Designing a minibinder against ribosomal protein eL31

The target is the large ribosomal subunit protein eL31, from Bilateria.

Target sequence: MAPAKKGGKKKKGRSAINEVVTREYTINTHKRIHGVGFKKRAPRALKEIRKFAMKEMGTPDVRIDTRLNKAVWAKGIRNVPYRIRVRLSRKRNEDEDSPNKLYTLVTYVPVTTFKNLQTVNVDEN

Starting binder: NDLIDDASLLSEILLSKGGSKKSILEEFEDSKNVILEMAEEEGLSKKEIKRIKKEFKKTYKKIKKALKKQ

Modelled complex:
Amino acid sequence: MAPAKKGGKKKKGRSAINEVVTREYTINTHKRIHGVGFKKRAPRALKEIRKFAMKEMGTPDVRIDTRLNKAVWAKGIRNVPYRIRVRLSRKRNEDEDSPNKLYTLVTYVPVTTFKNLQTVNVDEN
Amino acid sequence: NDLIDDASLLSEILLSKGGSKKSILEEFEDSKNVILEMAEEEGLSKKEIKRIKKEFKKTYKKIKKALKKQ
Repeated sequence: MAPAKKGGKKKKGRSAINEVVTREYTINTHKRIHGVGFKKRAPRALKEIRKFAMKEMGTPDVRIDTRLNKAVWAKGIRNVPYRIRVRLSRKRNEDEDSPNKLYTLVTYVPVTTFKNLQTVNVDEN
Repeated sequence: NDLIDDASLLSEILLSKGGSKKSILEEFEDSKNVILEMAEEEGLSKKEIKRIKKEFKKTYKKIKKALKKQ
């Protein structure tokens, strides 16, 4: 069973692979870049964020918003925030000729604290 | 390519972070060297690395132009 078996309690869950969906996550960047030379942290963190989004949303087409890129680099290449709040939005690809019908947009969620922040669905409209 | 995006944004990042002209230029060179090192480690093609270097030239011009106005 998925790490938790809360299946049917989600709000009329849609097919995860075929649906537009938006979720907010807190990513522990320092854990994901541990063991990487400290001088390469910001670009590695972005690579790890992209990898996380591909895994969570199931799309190979992942696009990083420039605000997120800037947030990761804000304190310089070696001083990556330990945690960063992101919003992953799986969206329909406008290019019908694309091999992928869906892509994932990763955007920055500015927060003042990470206290009590959980992964949340924002796919209700 | 994420590394090209990093190269293109570096002028805004460094100028908004601030500091002396010397420190901004030093951080630019350091960041450029790190990004190019990563490009080689990731096995980017000569074409892709050339694009990154070209982007750094544009970024350097933006930084120098902004520092001149001070």

All structures and binding effects here are model predictions, and experiments might show something different.

The first step was L9I, in the binder's first helix, where Leu9 lay against Thr66 and Asn69 of the target. Predicted affinity rose sharply, and the variant became the current lead. Ile9 kept the contact with Asn69, left Thr66, and reached the target's Lys70 and Trp73. Leucine and isoleucine are equal in size and similarly hydrophobic, so the gain probably came from shape: branching closer to the backbone seemed to suit this stretch of target helix.

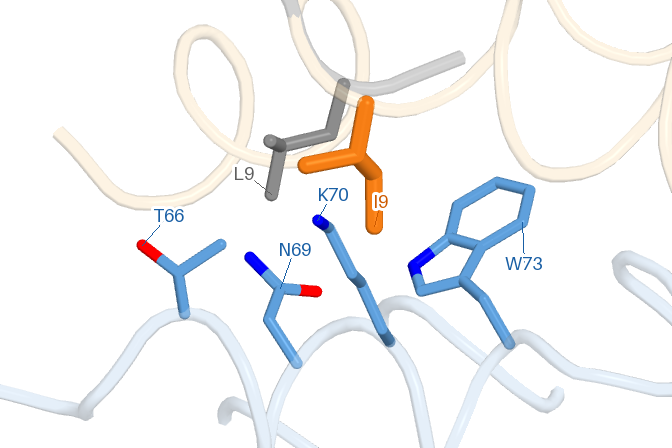
L9I beside target Thr66, Asn69, Lys70 and Trp73, with the old side chain in gray, the new one in orange and target residues in blue. Throughout, dashed lines are the polar contacts of just the one model drawn; the text goes by what most predictions agree on, which may be fewer bonds.

Step two, D2E, lengthened an acidic residue near the binder's N terminus that formed a salt bridge with target Arg50. The modelled interaction got weaker, and the edit was set aside. Glu2 kept the bridge and also rested against Arg50, while binder Lys17 gained a hydrogen bond to the backbone of target Lys75. These contacts do not explain the decline.

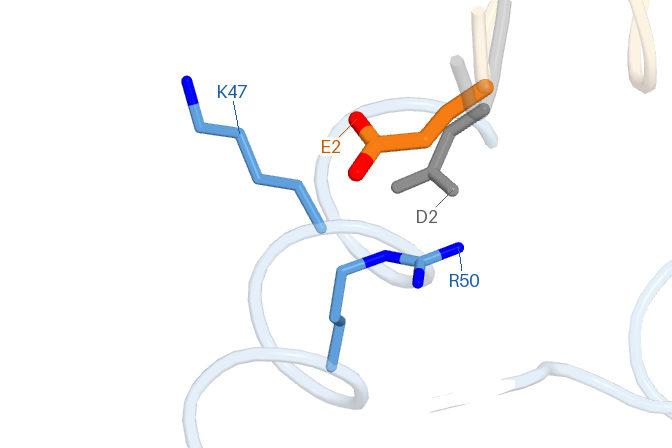
D2E shown with target Lys47 and Arg50.

Step three was I9Q, replacing the isoleucine that touched target Asn69, Lys70 and Trp73. Predicted affinity fell steeply, so Ile9 stayed. Gln9 hydrogen bonded to Asn69, but the binder shifted. It picked up some contacts elsewhere while losing the hydrogen bond from its Asp6 to target Trp73 and the salt bridge from its Glu12 to target Lys70. A flexible polar amide was probably a poor substitute for nonpolar packing that helped hold the helix in place.

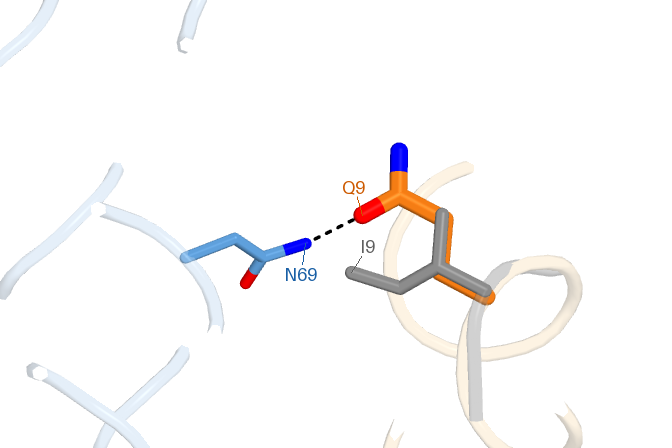
I9Q near target Asn69, with the old binder superimposed on the new pose.

Step four combined D2E with V34A. Binder Asp2 paired with target Arg50, and Val34, in the second helix, pressed against the target loop residues Lys39, Lys40 and Ile77. The pair was predicted to boost binding, and both edits entered the current lead. Glu2 only grazed target Lys47 and Arg50, Ala34 made just marginal contact with the loops, and the bond from binder Lys17 to the target's Lys75 backbone appeared again. Since D2E alone had been unfavorable, the comparison points to V34A as the helpful edit. A smaller side chain may have let the second helix settle more comfortably beside the loops.

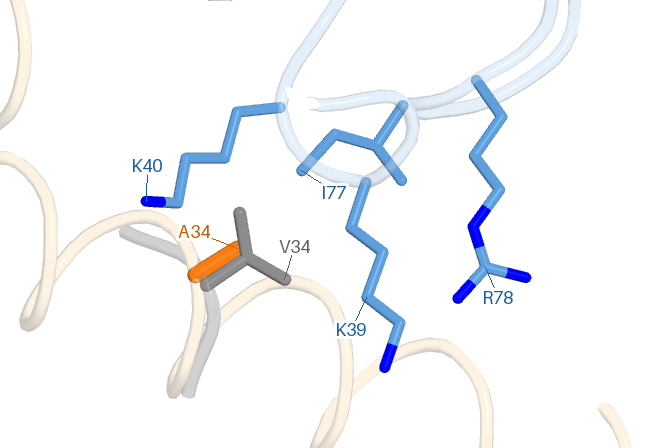
V34A among target Lys39, Lys40, Ile77 and Arg78.

In step five, M38Q changed a second-helix methionine that lay across target Lys40, Pro43 and Arg44. It was predicted to destabilize the complex severely and was dropped. The binder could no longer be placed reliably, leaving no new contacts to interpret. Methionine can mold itself to a proline ring and to the hydrocarbon stems of lysine and arginine, and glutamine, though similar in length, was probably too polar for that job.

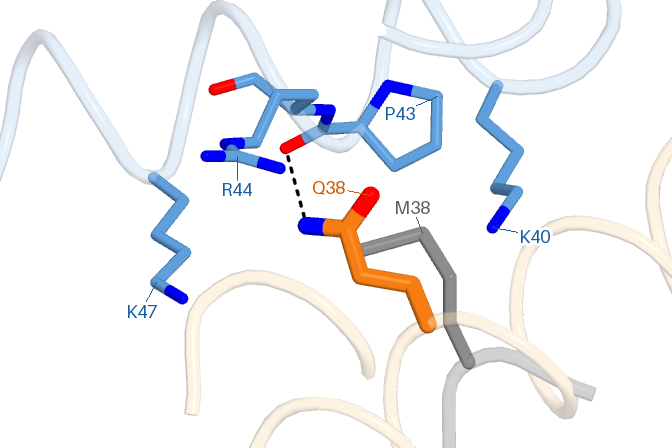
M38Q with target Lys40, Pro43, Arg44 and Lys47.

Step six made three edits, D5T, I9N and E41Y. Binder Asp5 had brushed target Asn69, Ile9 had sat against Asn69, Lys70 and Trp73, and Glu41 had formed a salt bridge with target Lys40. Predicted affinity decreased greatly, and none was kept. No dependable binding arrangement emerged. Another polar amide at position 9 is a reasonable suspect given I9Q, but its effect cannot be separated from the removal of two acids facing a basic target.

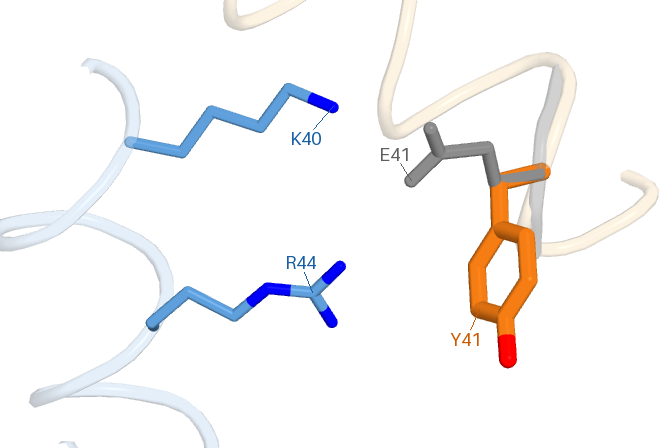
E41Y near target Lys40 and Arg44, with the variant overlaid on the earlier design's pose.

K17L and E27L came together in step seven. Binder Lys17 leaned on target Lys75 and hydrogen bonded to its backbone, while binder Glu27 lightly touched target Gly76 and Ile77. The modelled interaction became much weaker, leaving the current lead as it was. The variant's position on the target was uncertain. Leucine side chains cannot hydrogen bond to a loop's exposed backbone, which may have mattered, though either edit could have been responsible.

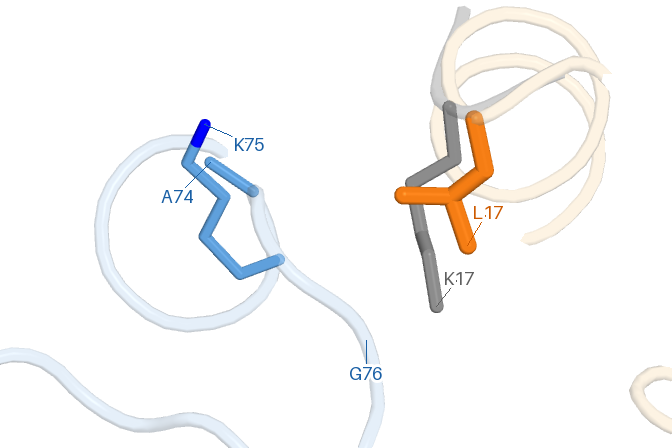
K17L beside target Ala74, Lys75 and Gly76, with the variant placed on the earlier design's pose.

Step eight tried E2D, D6A and I35V. On the binder, Glu2 skimmed target Lys47 and Arg50, Asp6 hydrogen bonded to target Asn69 and Trp73, and both Asp6 and Ile35 lay against that tryptophan. The set was predicted to diminish binding and was discarded. Ala6 and Val35 still touched Trp73, and Asp2 engaged target Arg50, Ile64 and Asn69. Other contacts came and went, including the loss of binder Ile9's contact with Trp73. Losing both hydrogen bonds at position 6 is a plausible cost, although D6A was not tested alone.

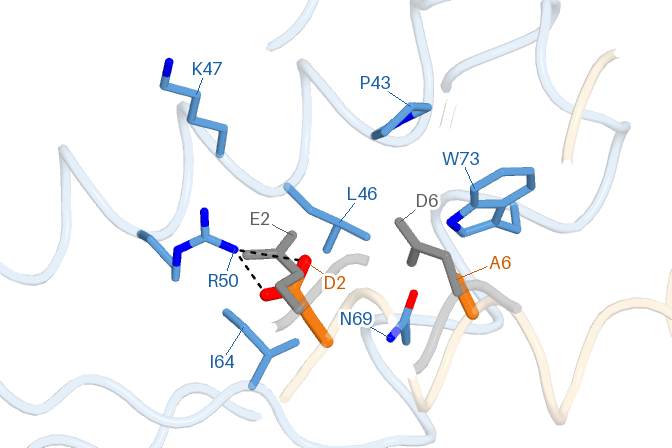
E2D and D6A with target Pro43, Leu46, Lys47, Arg50, Ile64, Asn69 and Trp73.

Step nine, A34W, put tryptophan where alanine had only just reached target Lys39, Lys40 and Ile77. Predicted affinity fell a long way, and Ala34 was retained. There was no trustworthy pose to inspect, but the result agreed with step four: if valine was already somewhat large beside these loops, an indole ring would probably crowd them badly.

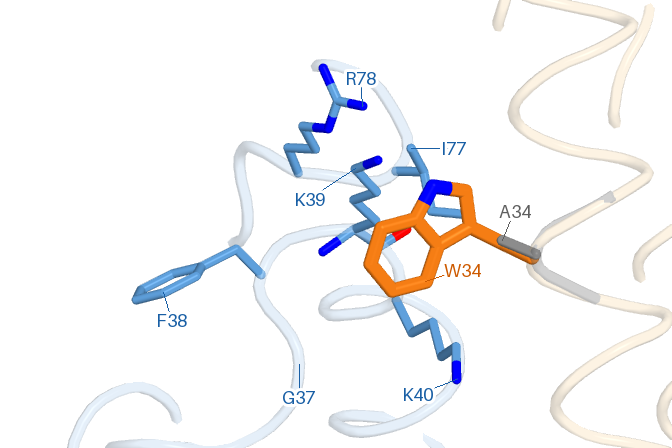
A34W overlaid on the earlier design's pose, near target Gly37, Phe38, Lys39, Lys40, Ile77 and Arg78.

Step ten paired A34W with D6Y, changing both the loop-facing alanine and the aspartate bonded to target Asn69 and Trp73. This was predicted to destabilize the complex greatly, and neither edit was carried forward. Again the binder had no well-defined placement. A34W had done that by itself, so little can be concluded about tyrosine at position 6.

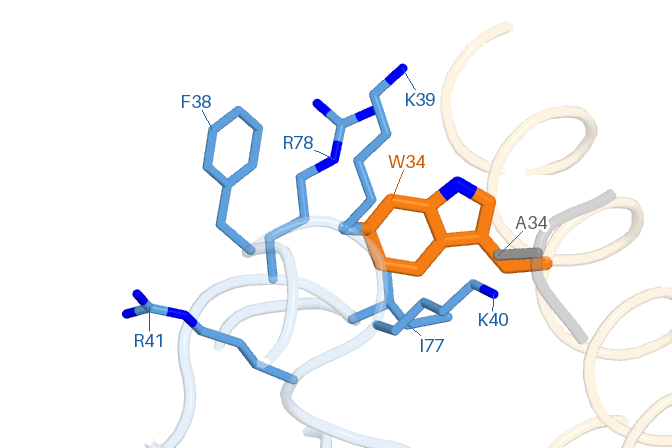
A34W with target Phe38, Lys39, Lys40, Arg41, Ile77 and Arg78.

Step eleven brought D6S, S8N and S16K to the first helix. Binder Asp6 held its hydrogen bonds to target Asn69 and Trp73, whereas Ser8 and Ser16 had no consistent partner on the target. The modelled interaction got stronger, and all three edits joined the current lead. Ser6 preserved those bonds and the packing against Trp73, while Asn8 and Lys16 stayed out of regular contact.

Nearby, binder Glu2 now touched target Ile64 and made a backbone hydrogen bond to Asn69, and binder Asp5 bonded to target Thr66. In exchange, the binder's Ile9 lost Trp73, its Ile13 lost Lys70, and its Lys17 lost the bond to Lys75. The smaller serine may have let the start of the helix sit closer, but the other two edits could also have contributed.

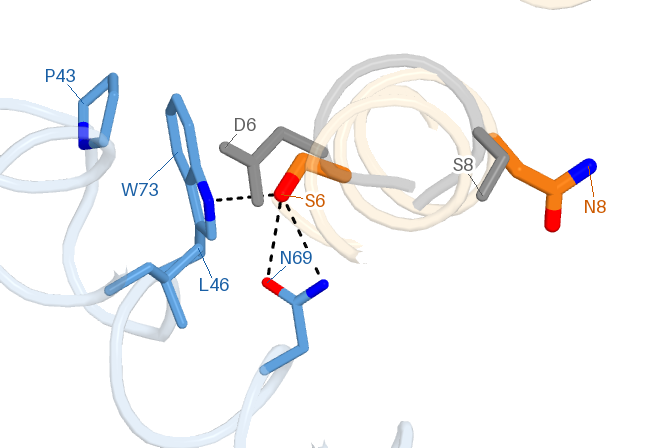
D6S and S8N with target Pro43, Leu46, Asn69 and Trp73.

Step twelve consisted of E2D, I9Y and E41K. Binder Glu2 by then lay against target Leu46 and Ile64 and bridged to Arg50, Ile9 touched target Asn69 and Lys70, and Glu41 had no persistent contact. Predicted affinity decreased, so the current lead stood. Asp2 kept the bridge but no longer reached Leu46, Tyr9 rested on target Thr66 and Lys70, and Lys41 found no partner. Binder Asp5 lost its hydrogen bonds to Thr66 and Asn69. A poorer fit along the first helix may have outweighed new salt bridges from binder Asp30 and Glu42 to target Arg78 and Arg50.

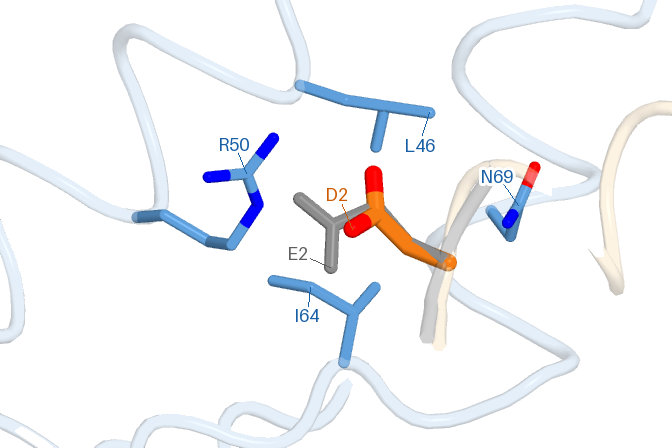
E2D beside target Leu46, Arg50, Ile64 and Asn69.

Step thirteen was K69R, at a lysine in the binder's third helix that made no lasting contact with the target. Predicted affinity was essentially unchanged, and the edit was not adopted. Arg69 did not engage the target either, as might be expected for a swap that preserves charge away from the interface.

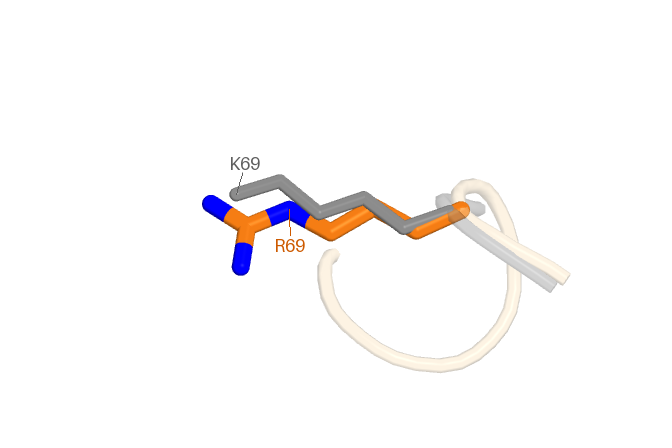
K69R on the binder, with no target residue near enough to draw.

In step fourteen, E2D was joined by A34V. Binder Glu2 contacted target Leu46, Arg50, Ile64 and Asn69, and Ala34 sat at the fringe of target Lys39, Lys40, Pro43 and Ile77. Restoring these two starting residues was predicted to diminish binding markedly, and the variant was rejected. It gave no reliable pose. The direction matched step four, though earlier designs had docked with both residues, so their cost apparently depended on the surrounding sequence.

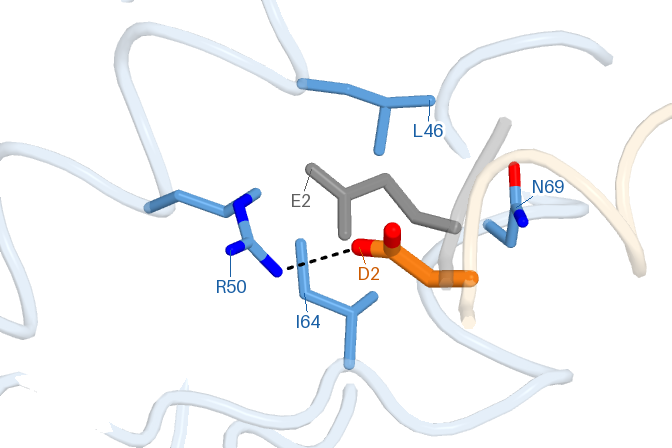
E2D shown against target Leu46, Arg50, Ile64 and Asn69.

Step fifteen introduced S6P, K17S and A34V. Binder Ser6 was bonded to target Asn69 and Trp73, Lys17 rested on target Lys75, and Ala34 lay just within reach of the target loops. The modelled interaction weakened drastically, and the current lead was kept. The binding geometry was unresolved. Proline removes the hydroxyl and tends to disrupt helices, serine lacks lysine's reach, and valine adds bulk at position 34, so any of the three may have hurt.

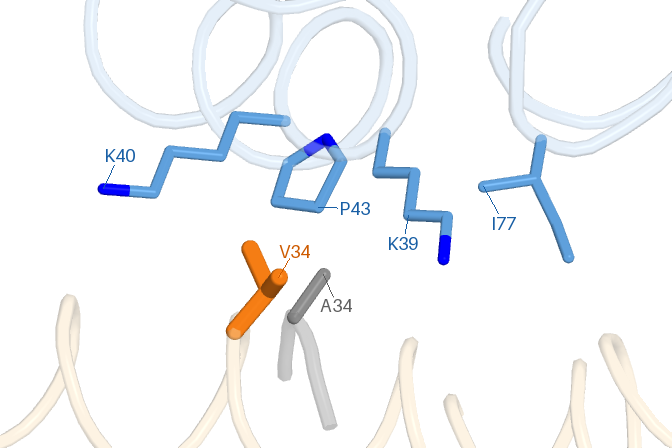
A34V with target Lys39, Lys40, Pro43 and Ile77.

Step sixteen tested D5F, A34T and E37Q. Binder Asp5 hydrogen bonded to target Thr66 and Asn69, Ala34 hardly met the loops, and Glu37 formed a salt bridge with target Lys40. Predicted affinity dropped sharply, and the edits were abandoned. Phe5 lay against Thr66 and Asn69 without the hydrogen bonds, and Gln37 only grazed Lys40. Thr34 gained contacts, bonding to the target's Lys39 backbone and pressing on Lys40 and Ile77. The loss of two acids and their polar interactions, the extra bulk at position 34, or both could account for the result.

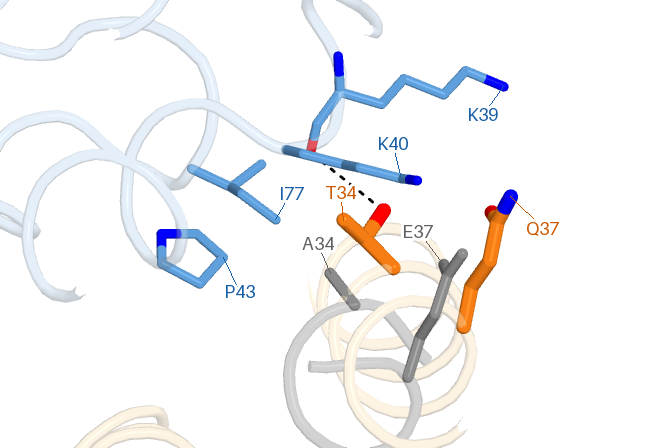
A34T and E37Q near target Lys39, Lys40, Pro43 and Ile77.

Step seventeen made I13K and S31A, at binder residues that met target Trp73 from the first and second helices respectively. The pair was predicted to destabilize the complex strongly and was not retained. No credible docked structure resulted. Lysine at position 13 would replace a hydrophobic neighbor of the indole with a positive charge near target Lys70 and Lys75, a likely penalty, although losing the Ser31 hydroxyl may also have counted.

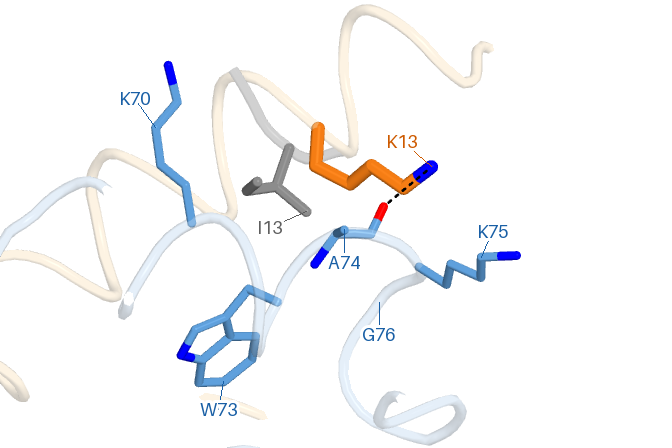
I13K with target Lys70, Trp73, Ala74, Lys75 and Gly76.

The best design overall was the one from step eleven, carrying D2E, D6S, S8N, L9I, S16K and V34A. Its predicted binding was far stronger than that of the starting binder, and its interface was modelled with confidence.

Final binder: NELIDSANILSEILLKKGGSKKSILEEFEDSKNAILEMAEEEGLSKKEIKRIKKEFKKTYKKIKKALKKQ

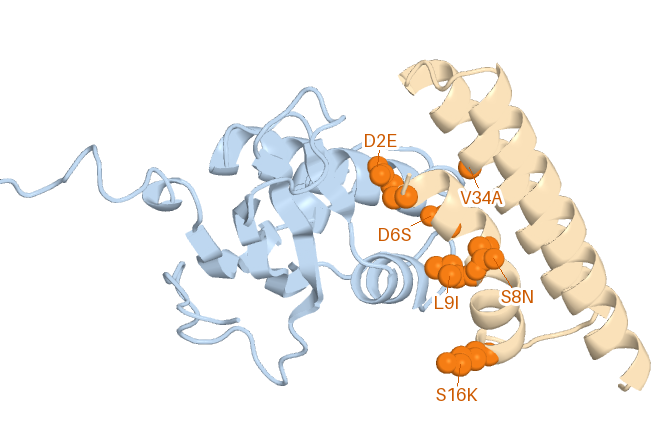
The final complex, with the target in pale blue, the binder in pale orange and side chains that differ from the start as orange spheres.

For this target, the predictions favor a binder whose two helices surround target Trp73, here using Ser6, Leu10, Ile13, Ser31 and Ile35. Beside that cluster they favor nonpolar side chains at two binder positions: isoleucine at 9, against target Asn69 and Lys70, and methionine at 38, across target Pro43, Arg44 and Lys47. Binder position 34 did best as alanine, even though valine and threonine made more contact. These three positions have the most direct evidence.

Around them, the predictions favor a small hydrogen-bonding residue at binder position 6 for target Asn69 and Trp73, and aspartate at 5 for target Thr66 and Asn69. The binder's Glu2, Glu12, Asp30 and Glu37 complement the target's Arg50, Lys70, Lys39 and Lys40, respectively. Support for these polar choices comes mainly from modelled contacts and combined edits. The clearest things to avoid are polar amides at binder positions 9 and 38 and bulk at 34, followed more tentatively by a positive charge at 13, alanine or proline at 6, and leucines at 17 and 27 facing the target's loop from Lys75 to Ile77.